Biochemist: The target is a bacterial DUF4256 domain-containing protein: MSILSHEETTELLNTLEARFITHPERHADTAWPDVLKRLQADERKLVVLAEMERTGGEPDVIQLPDGDLTFCDCSSETPSGRRSLCYDEQALAARKKNKPDGSAVALAEEIGIELLDEATYRHLQTLGTFDLKTSSWILTPEAIRQKGGALFCDRRYDHIFVYHNGADSYYAARGFRGMFIL

The starting binder is a nanobody: EVQLLESGGGEVQPGGSLRLSCAASGFTNLRRAMSWYRQAPGKQREWVSIIVGLGYTFYAESVKGRFTISRDNAKNTLYLQMSSLRAEDTAVYYCARGKRANVFVTDEDYYYWGQGTLVTVKP

Backbone model:
């Protein structure tokens, strides 16, 4: 059973198509009818996209350097409905005071998307200008996470920064971007 | 690391009911999509049901209205309530969790699998 009504599905697809057409630099040689066919073949992807849209992600089709197509959060700033989160559930559970409502990794899993790794984040930043006022947690290498840290990225001075904080930290201007393979 | 352990299988008469459980470990919660599959003797493994992270459920046409998937995040346990069982429901039932949050394909390499639990519906 689909969770989206016919009207909700139509509105979502129209929004995604309009965004796709407006940003051809993101999609390389991909045509919208091919994207649409894949979405209509699996309504579960529409559920994911609806939640990405609802939380302010403005998802759009991005071709990764290896040729894979994804839907990726392409809002100009980090999605507004995905901020004020610490990095993951281990960090959340370890806090005793001032707990945020959740973690980036857990919310991403709930939605059905994955955090961008550094390479994918940098690739996204070649396709537009993102995170000028906010910052985004990225997928953190295990070697860093095991020592208590987590990584985030932003764009300042027209330059991409990868920086760190404790995995338990959270801020109103920090969220995450996610993606799924189409 | 990730481990999935099914239980609750057994023999049942046509029209009967069983409740399958899948205990999951190696992660902190069951927020990712989780699925049930089944494999009858001599057939390929087939998808039965999925519960996505947001809690919505989807079912194969052959089981709609008879099977109910659910989970208990506090216990890290996935369930399949089966009712109105038929001989064609006889199979080994597996729970599965995608290796990535967005895995909705049948490619077995993209999933962690349990060992399975046998359900036999007597003819």
């Amino acid at each position: 059973m689909s969770i989206l009504s016919h009207e909700e599905t139509t509105e979502l697809l129209n929004t995604l198509e309009a965004r796709f057409i407006t940003h051809p630099e993101r999609h390389a040689d991909t045509a919208w009818p091919d994207v649409l066919k894949r979405l209509q073949a699996d309504e579960r992807k529409l559920v994911v996209l609806a939640e990405m849209e609802r939380t302010g992600g403005e998802p759009d089709v991005i071709q990764l350097p290896d040729g894979d197509l994804t839907f990726c959060d392409c809002s100009s700033e980090t999605p507004s409905g995905r901020r004020s989160l610490c990095y993951d559930e281990q960090a959340l559970a370890a806090r005793k005071k001032n707990k945020p409502d959740g973690s980036a990794v857990a919310l991403a899993e709930e939605i059905g998307i994955e955090l961008l790794d550094e390479a994918t984040y940098r690739h996204l930043q070649t396709l537009g200008t993102f995170d000028l006022k906010t910052s985004s947690w990225i997928l953190t290498p295990e070697a860093i996470r095991q020592k208590g840290g987590a990584l985030f990225c932003d764009r300042r001075y027209d330059h991409i920064f990868v920086y760190h904080n404790g995995a338990d930290s959270y801020y109103a201007a920090r969220g995450f971007r996610g993606m799924f393979i189409l | 690391e990730v481990q999935l352990l099914e239980s609750g299988g057994g023999e049942v008469q046509p029209g009967g009911s069983l409740r399958l459980s899948c205990a999951a470990s190696g992660f902190t919660n069951l927020r990712r999509a989780m699925s049930w599959y089944r494999q009858a003797p001599g057939k390929q493994r087939e998808w039965v049901s999925i519960i996505v992270g947001l809690g919505y459920t989807f079912y194969a046409e052959s089981v709609k209205g008879r099977f109910t998937i659910s989970r208990d995040n506090a216990k890290n346990t996935l369930y399949l309530q089966m009712s109105s069982l038929r001989a064609e429901d006889t199979a080994v039932y597996y729970c599965a969790r995608g290796k990535r949050a967005n895995v909705f394909v049948t490619d077995e390499d993209y999933y962690y699998w349990g060992q399975g639990t046998l359900v036999t519906v007597k003819p």

Where do they meet?

Structural biologist: The structures and binding outcomes here are all computed predictions, not measurements. The target presents a helical stretch bearing Arg44, Lys45, Val47 and Val48, and an acidic patch of Glu109, Glu110 and Glu114. The binder's CDR1 faces the acidic patch, while CDR2 and CDR3 reach both. Numbering is sequential along each chain, with no antibody scheme. Each variant is compared with the parent sequence, the best so far, and only improvements carry forward.

Biochemist: Could F58Q with F104T boost binding?

Structural biologist: No, predicted binding falls sharply. Both binder phenylalanines rest against target Arg44, and Phe104 also covers target Lys45 and Val48. Smaller polar side chains probably give up that nonpolar packing, though the variant has no reliable pose to inspect.

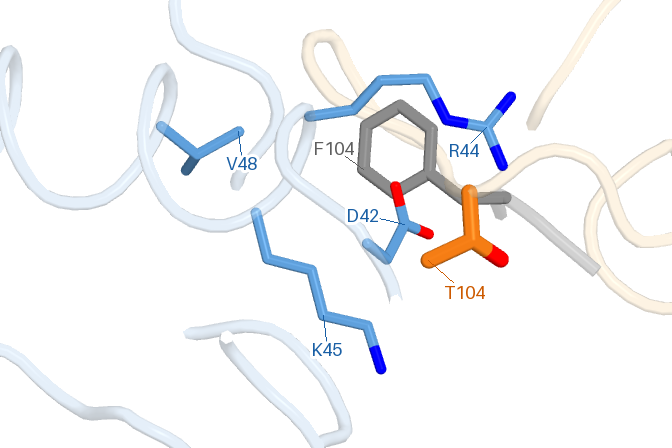
F104T overlaid on the parent pose near target Arg44, Lys45 and Val48, with the old side chain gray, the new one orange and target residues blue. Dashes in these pictures mark polar contacts in a single prediction; a bond that most other predictions lack is treated as absent in the text.

Biochemist: Is the R32K, L54W variant worth pursuing?

Structural biologist: No, it is predicted to bind far worse. Binder Arg32 forms a salt bridge with target Glu109, and binder Leu54 fits against target Glu51 and Glu110. The new pose is uncertain, but lysine's shorter reach or tryptophan's bulk could spoil the fit.

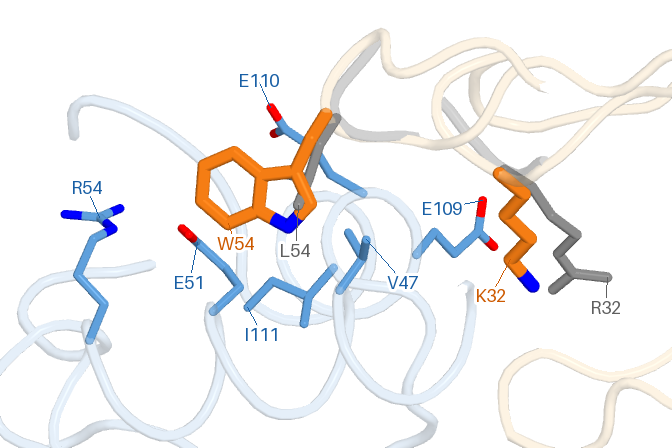
R32K and L54W overlaid on the parent pose near target Glu51, Glu109 and Glu110.

Biochemist: Does G53Y with Y56L reduce affinity?

Structural biologist: Yes, modelled affinity drops steeply, and no clear pose emerges. Binder Gly53 grazes target Glu110, where a ring may not fit. Leucine may also poorly replace binder Tyr56 against target Ile3 and Val47.

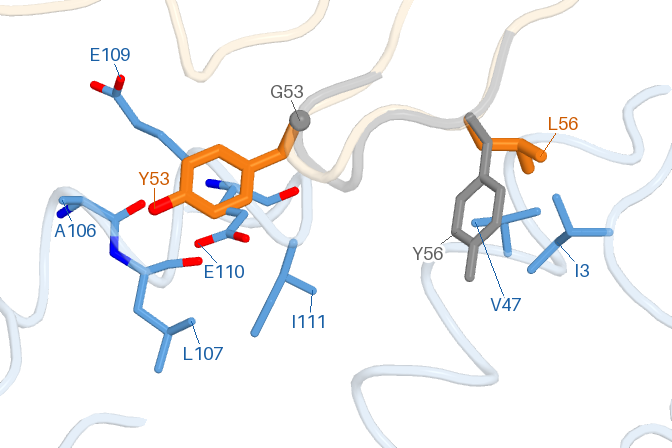
G53Y and Y56L overlaid on the parent pose near target Ile3, Val47 and Glu110.

Biochemist: Could L54F with R97K strengthen binding?

Structural biologist: No, a large loss is expected. Binder Leu54 shares a backbone hydrogen bond with target Glu110, and binder Arg97 pairs with target Glu109. The variant cannot be placed reliably, but since hydrophobicity and charge are preserved, shape probably matters.

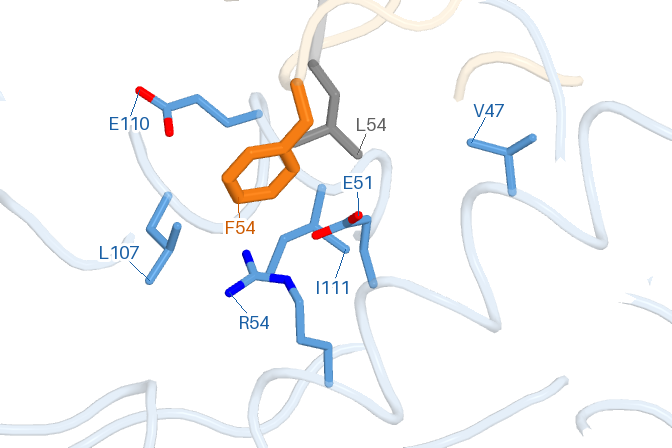
L54F beside target Glu51, Glu110 and Ile111.

Biochemist: Is R31I with A101Y worth pursuing?

Structural biologist: No, predicted binding is worse, with the pose unresolved. Isoleucine cannot reproduce binder Arg31's salt bridge to target Glu110. Tyrosine might crowd the spot where binder Ala101's backbone hydrogen-bonds to target Glu114.

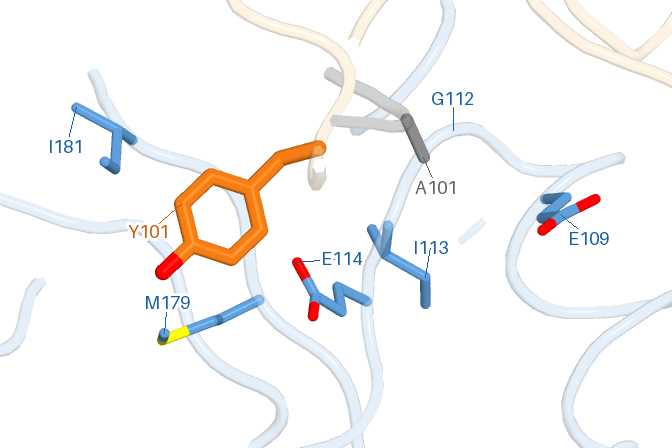
A101Y beside target Glu109, Gly112 and Glu114.

Biochemist: Does L30G with V52L reduce affinity?

Structural biologist: No, it greatly raises predicted affinity, and both mutations enter the parent sequence. Neither old residue has a steady target contact. Gly30 now brushes target Glu89, Ala106 and Glu109, and Leu52 brushes target Arg44 and Val47. Binder Arg32, Tyr56 and Asn102 gain packing against target Glu109, Ser2 and Glu114, respectively, so the loops may be settling more closely overall.

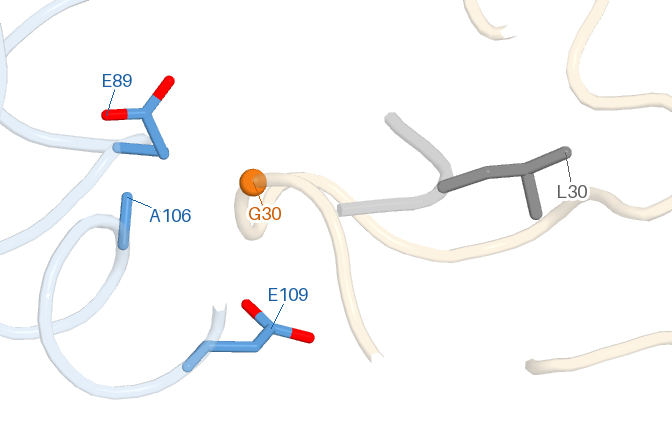
L30G near target Glu89, Ala106 and Glu109, with the old binder overlaid on the new pose.

Biochemist: Could G30A with F104Y boost binding?

Structural biologist: No, modelled binding weakens. Ala30 keeps glycine's light contacts. Binder Phe104 nestles among target Asp42, Arg44, Lys45, Val48 and Phe180, whereas tyrosine retains only Arg44. Its hydroxyl may be unwelcome in that partly nonpolar pocket.

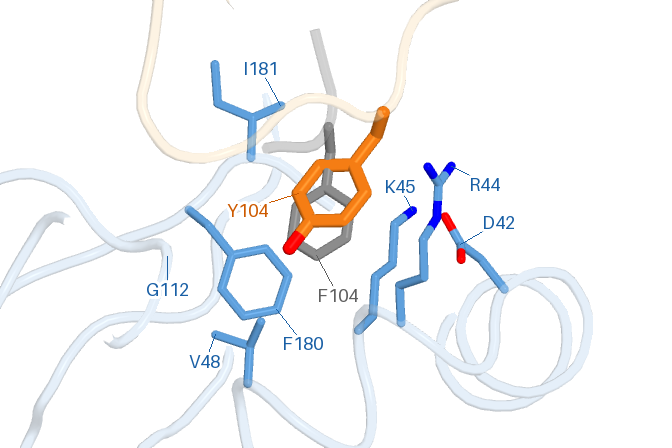
F104Y among target Arg44, Lys45, Val48 and Phe180.

Biochemist: Is the N29F, F58W variant worth pursuing?

Structural biologist: No, it is expected to bind much worse. Binder position 29 loses its contact with target Glu109, while Trp58 keeps phenylalanine's target partners, Ile3, Glu43, Arg44 and Val47. Binder Arg31 gains a salt bridge to target Glu89 and contact with target Ala106, perhaps signalling an unfavorable CDR1 shift.

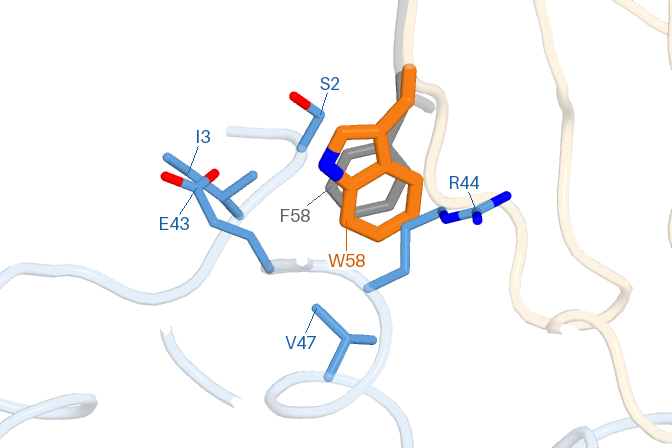
F58W beside target Ile3, Glu43, Arg44 and Val47.

Biochemist: Does R31K with Y110N reduce affinity?

Structural biologist: No, predicted affinity rises, and both join the parent sequence. Lys31 still leans on target Glu110, without arginine's salt bridge or backbone hydrogen bond. Binder position 110 has no steady contact either way. Binder Phe104 loses target Asp42, but binder Val103 gains packing and a backbone hydrogen bond with target Gly112, which may outweigh the losses.

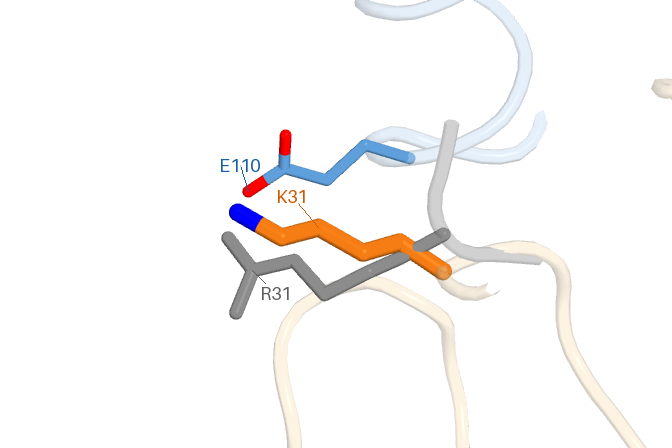
R31K beside target Glu110.

Biochemist: Could A101R with N102L improve binding?

Structural biologist: No, computed binding is far weaker. Arg101 contacts target Glu114, including through a backbone hydrogen bond, but forms no salt bridge and loses target Glu109. Leu102 trades target Glu114 and Phe180 for Ile181. Binder Val103's backbone bond disappears too, suggesting a displaced CDR3.

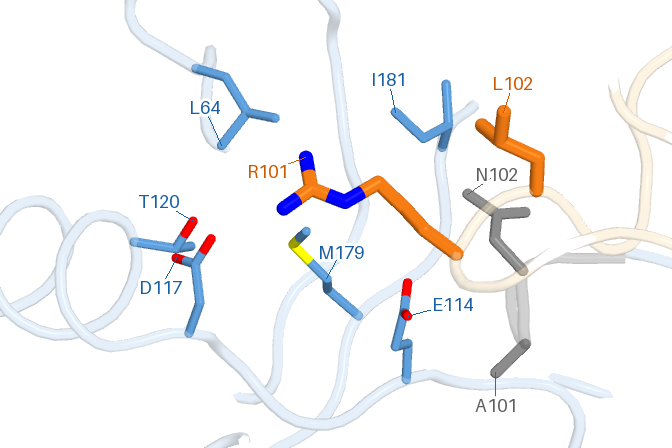
A101R and N102L near target Glu114 and Ile181, with the old binder overlaid on the new pose.

Biochemist: Is N29F with L54P worth pursuing?

Structural biologist: No, predicted binding is far worse. Phe29 forfeits asparagine's hydrogen bonds to target Ala106 and Glu109. Pro54 loses target Ile111 and the backbone bond to target Glu110, plausibly because proline lacks an amide hydrogen and constrains the loop. Binder Val103 also lets go of target Gly112.

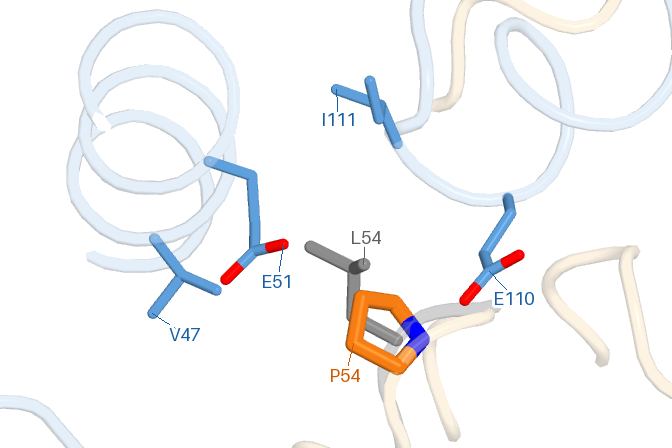
L54P beside target Glu51, Glu110 and Ile111.

Biochemist: Does R32V with N102V reduce affinity?

Structural biologist: Yes, modelled affinity falls. Val32 touches target Glu109 but has no charge for the salt bridge. Val102 adds contact with target Ile113, while binder Val103 loses its backbone bond. The extra packing apparently cannot repay the polar losses.

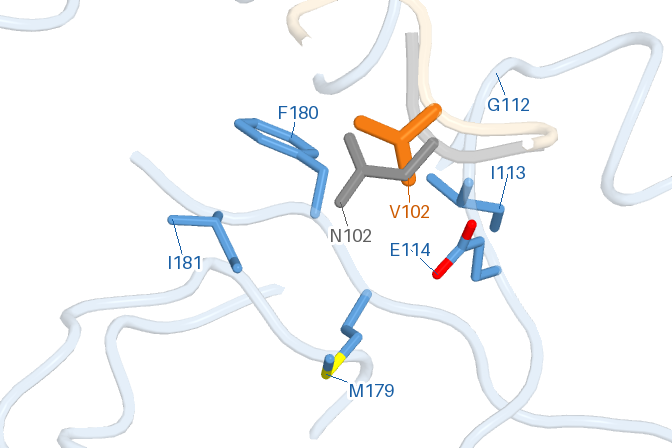
N102V beside target Ile113, Glu114 and Phe180.

Biochemist: Could N102Y with F104L boost binding?

Structural biologist: No, a steep decline is predicted. Tyr102 keeps target Phe180 but loses Glu114. Leu104 only skims target Asp42, Arg44 and Lys45, probably underfilling the ring's pocket. Binder Asn29 and Val103 also lose their hydrogen bonds to target Glu109 and Gly112.

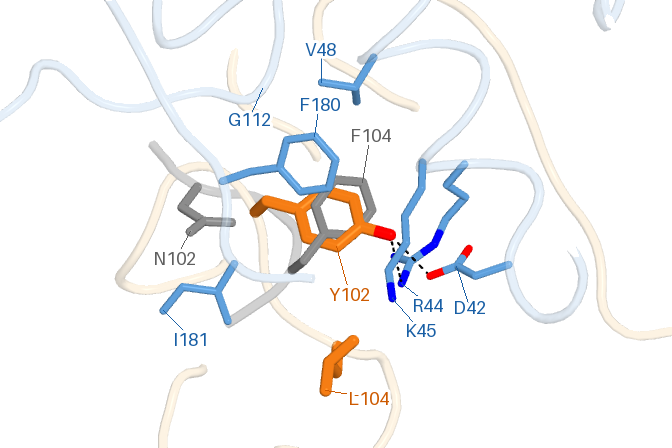
N102Y and F104L near target Arg44, Lys45, Val48 and Phe180.

Biochemist: Is the R32E, L52Y variant worth pursuing?

Structural biologist: No, it is expected to bind far worse and has no dependable pose. Glu32 would likely repel target Glu109, arginine's former partner. Tyr52 may be too large where leucine lightly meets target Arg44, Val47 and Val48.

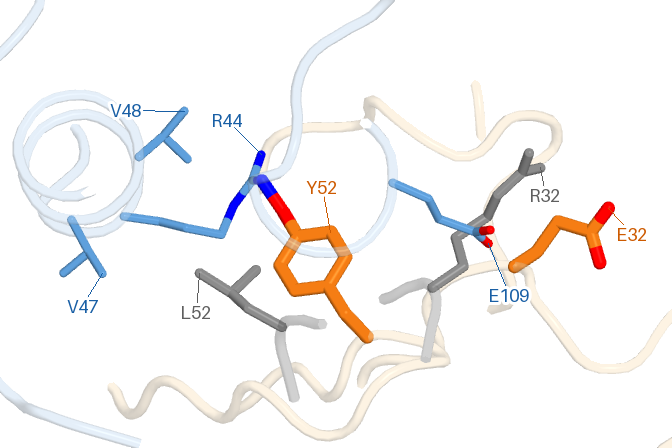
R32E and L52Y near target Arg44, Val47, Val48 and Glu109.

Biochemist: Does F58Y with N102W reduce affinity?

Structural biologist: Yes, predicted affinity falls heavily. Binder Phe58 lies against target Ile3, Glu43, Arg44 and Val47, and binder Asn102 against target Glu114 and Phe180. An added hydroxyl or a bulky indole could disturb these fits, but the pose is too uncertain to tell.

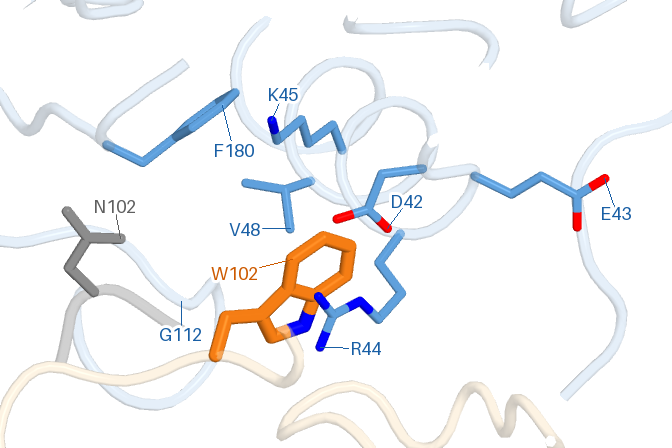
N102W overlaid on the parent pose near target Lys45, Gly112 and Phe180.

Biochemist: Could R100F with D107G boost binding?

Structural biologist: Yes, predicted binding improves, and both are kept. Phe100 merely grazes target Glu114, giving up arginine's salt bridge, and binder position 107 has no steady contact before or after. Binder Ala101 and Asn102 gain backbone hydrogen bonds to that glutamate, although Asn102 no longer packs against it. Either mutation might help CDR3 present its backbone.

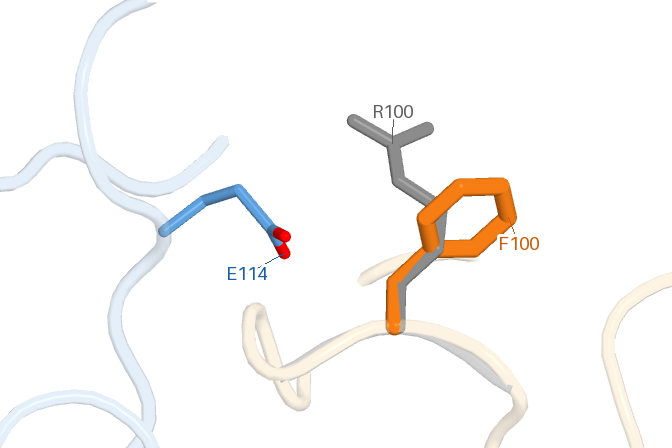
R100F beside target Glu114.

Biochemist: Which design ranks best overall?

Structural biologist: The one carrying L30G, R31K, V52L, R100F, D107G and Y110N. It is predicted to bind far better than the start, with a confidently modelled interface. Its sequence is: EVQLLESGGGEVQPGGSLRLSCAASGFTNGKRAMSWYRQAPGKQREWVSIILGLGYTFYAESVKGRFTISRDNAKNTLYLQMSSLRAEDTAVYYCARGKFANVFVTGEDNYYWGQGTLVTVKP

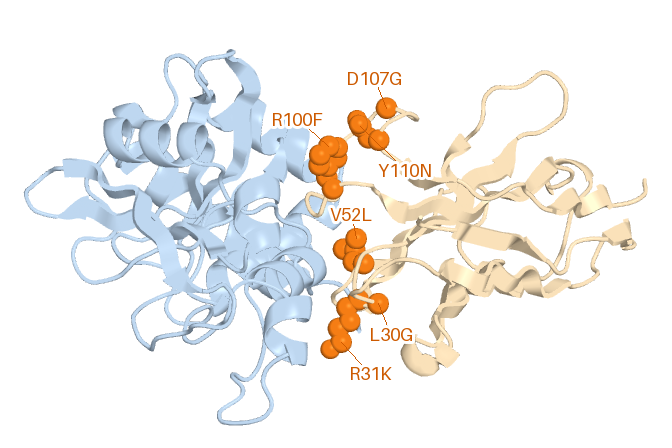
The final complex, with the target pale blue, the binder pale orange and side chains that differ from the start as orange spheres.

Biochemist: What does this target want from a binder?

Structural biologist: The predictions favor closely fitted hydrophobic side chains: binder Phe104 against target Arg44, Lys45, Val48 and Phe180, binder Tyr56 and Phe58 over target Ile3 and Val47, and binder Leu54 against target Glu51, Glu110 and Ile111.

At the acidic patch, they favor a hydrogen-bonding Asn29 and a positive Arg32 facing target Glu109, with binder Lys31 resting on target Glu110. Backbone hydrogen bonds join binder Leu54 to target Glu110, binder Val103 to target Gly112, and the compact binder residues Ala101 and Asn102 to target Glu114. Salt bridges from binder positions 31 and 100 appear dispensable.

They disfavor replacing the binder's Phe58 or Phe104, removing the positive charge at 32, putting aromatics or proline at 54, and adding bulk at 29, 101 or 102. Because the mutations come in pairs, each single-position preference remains an inference.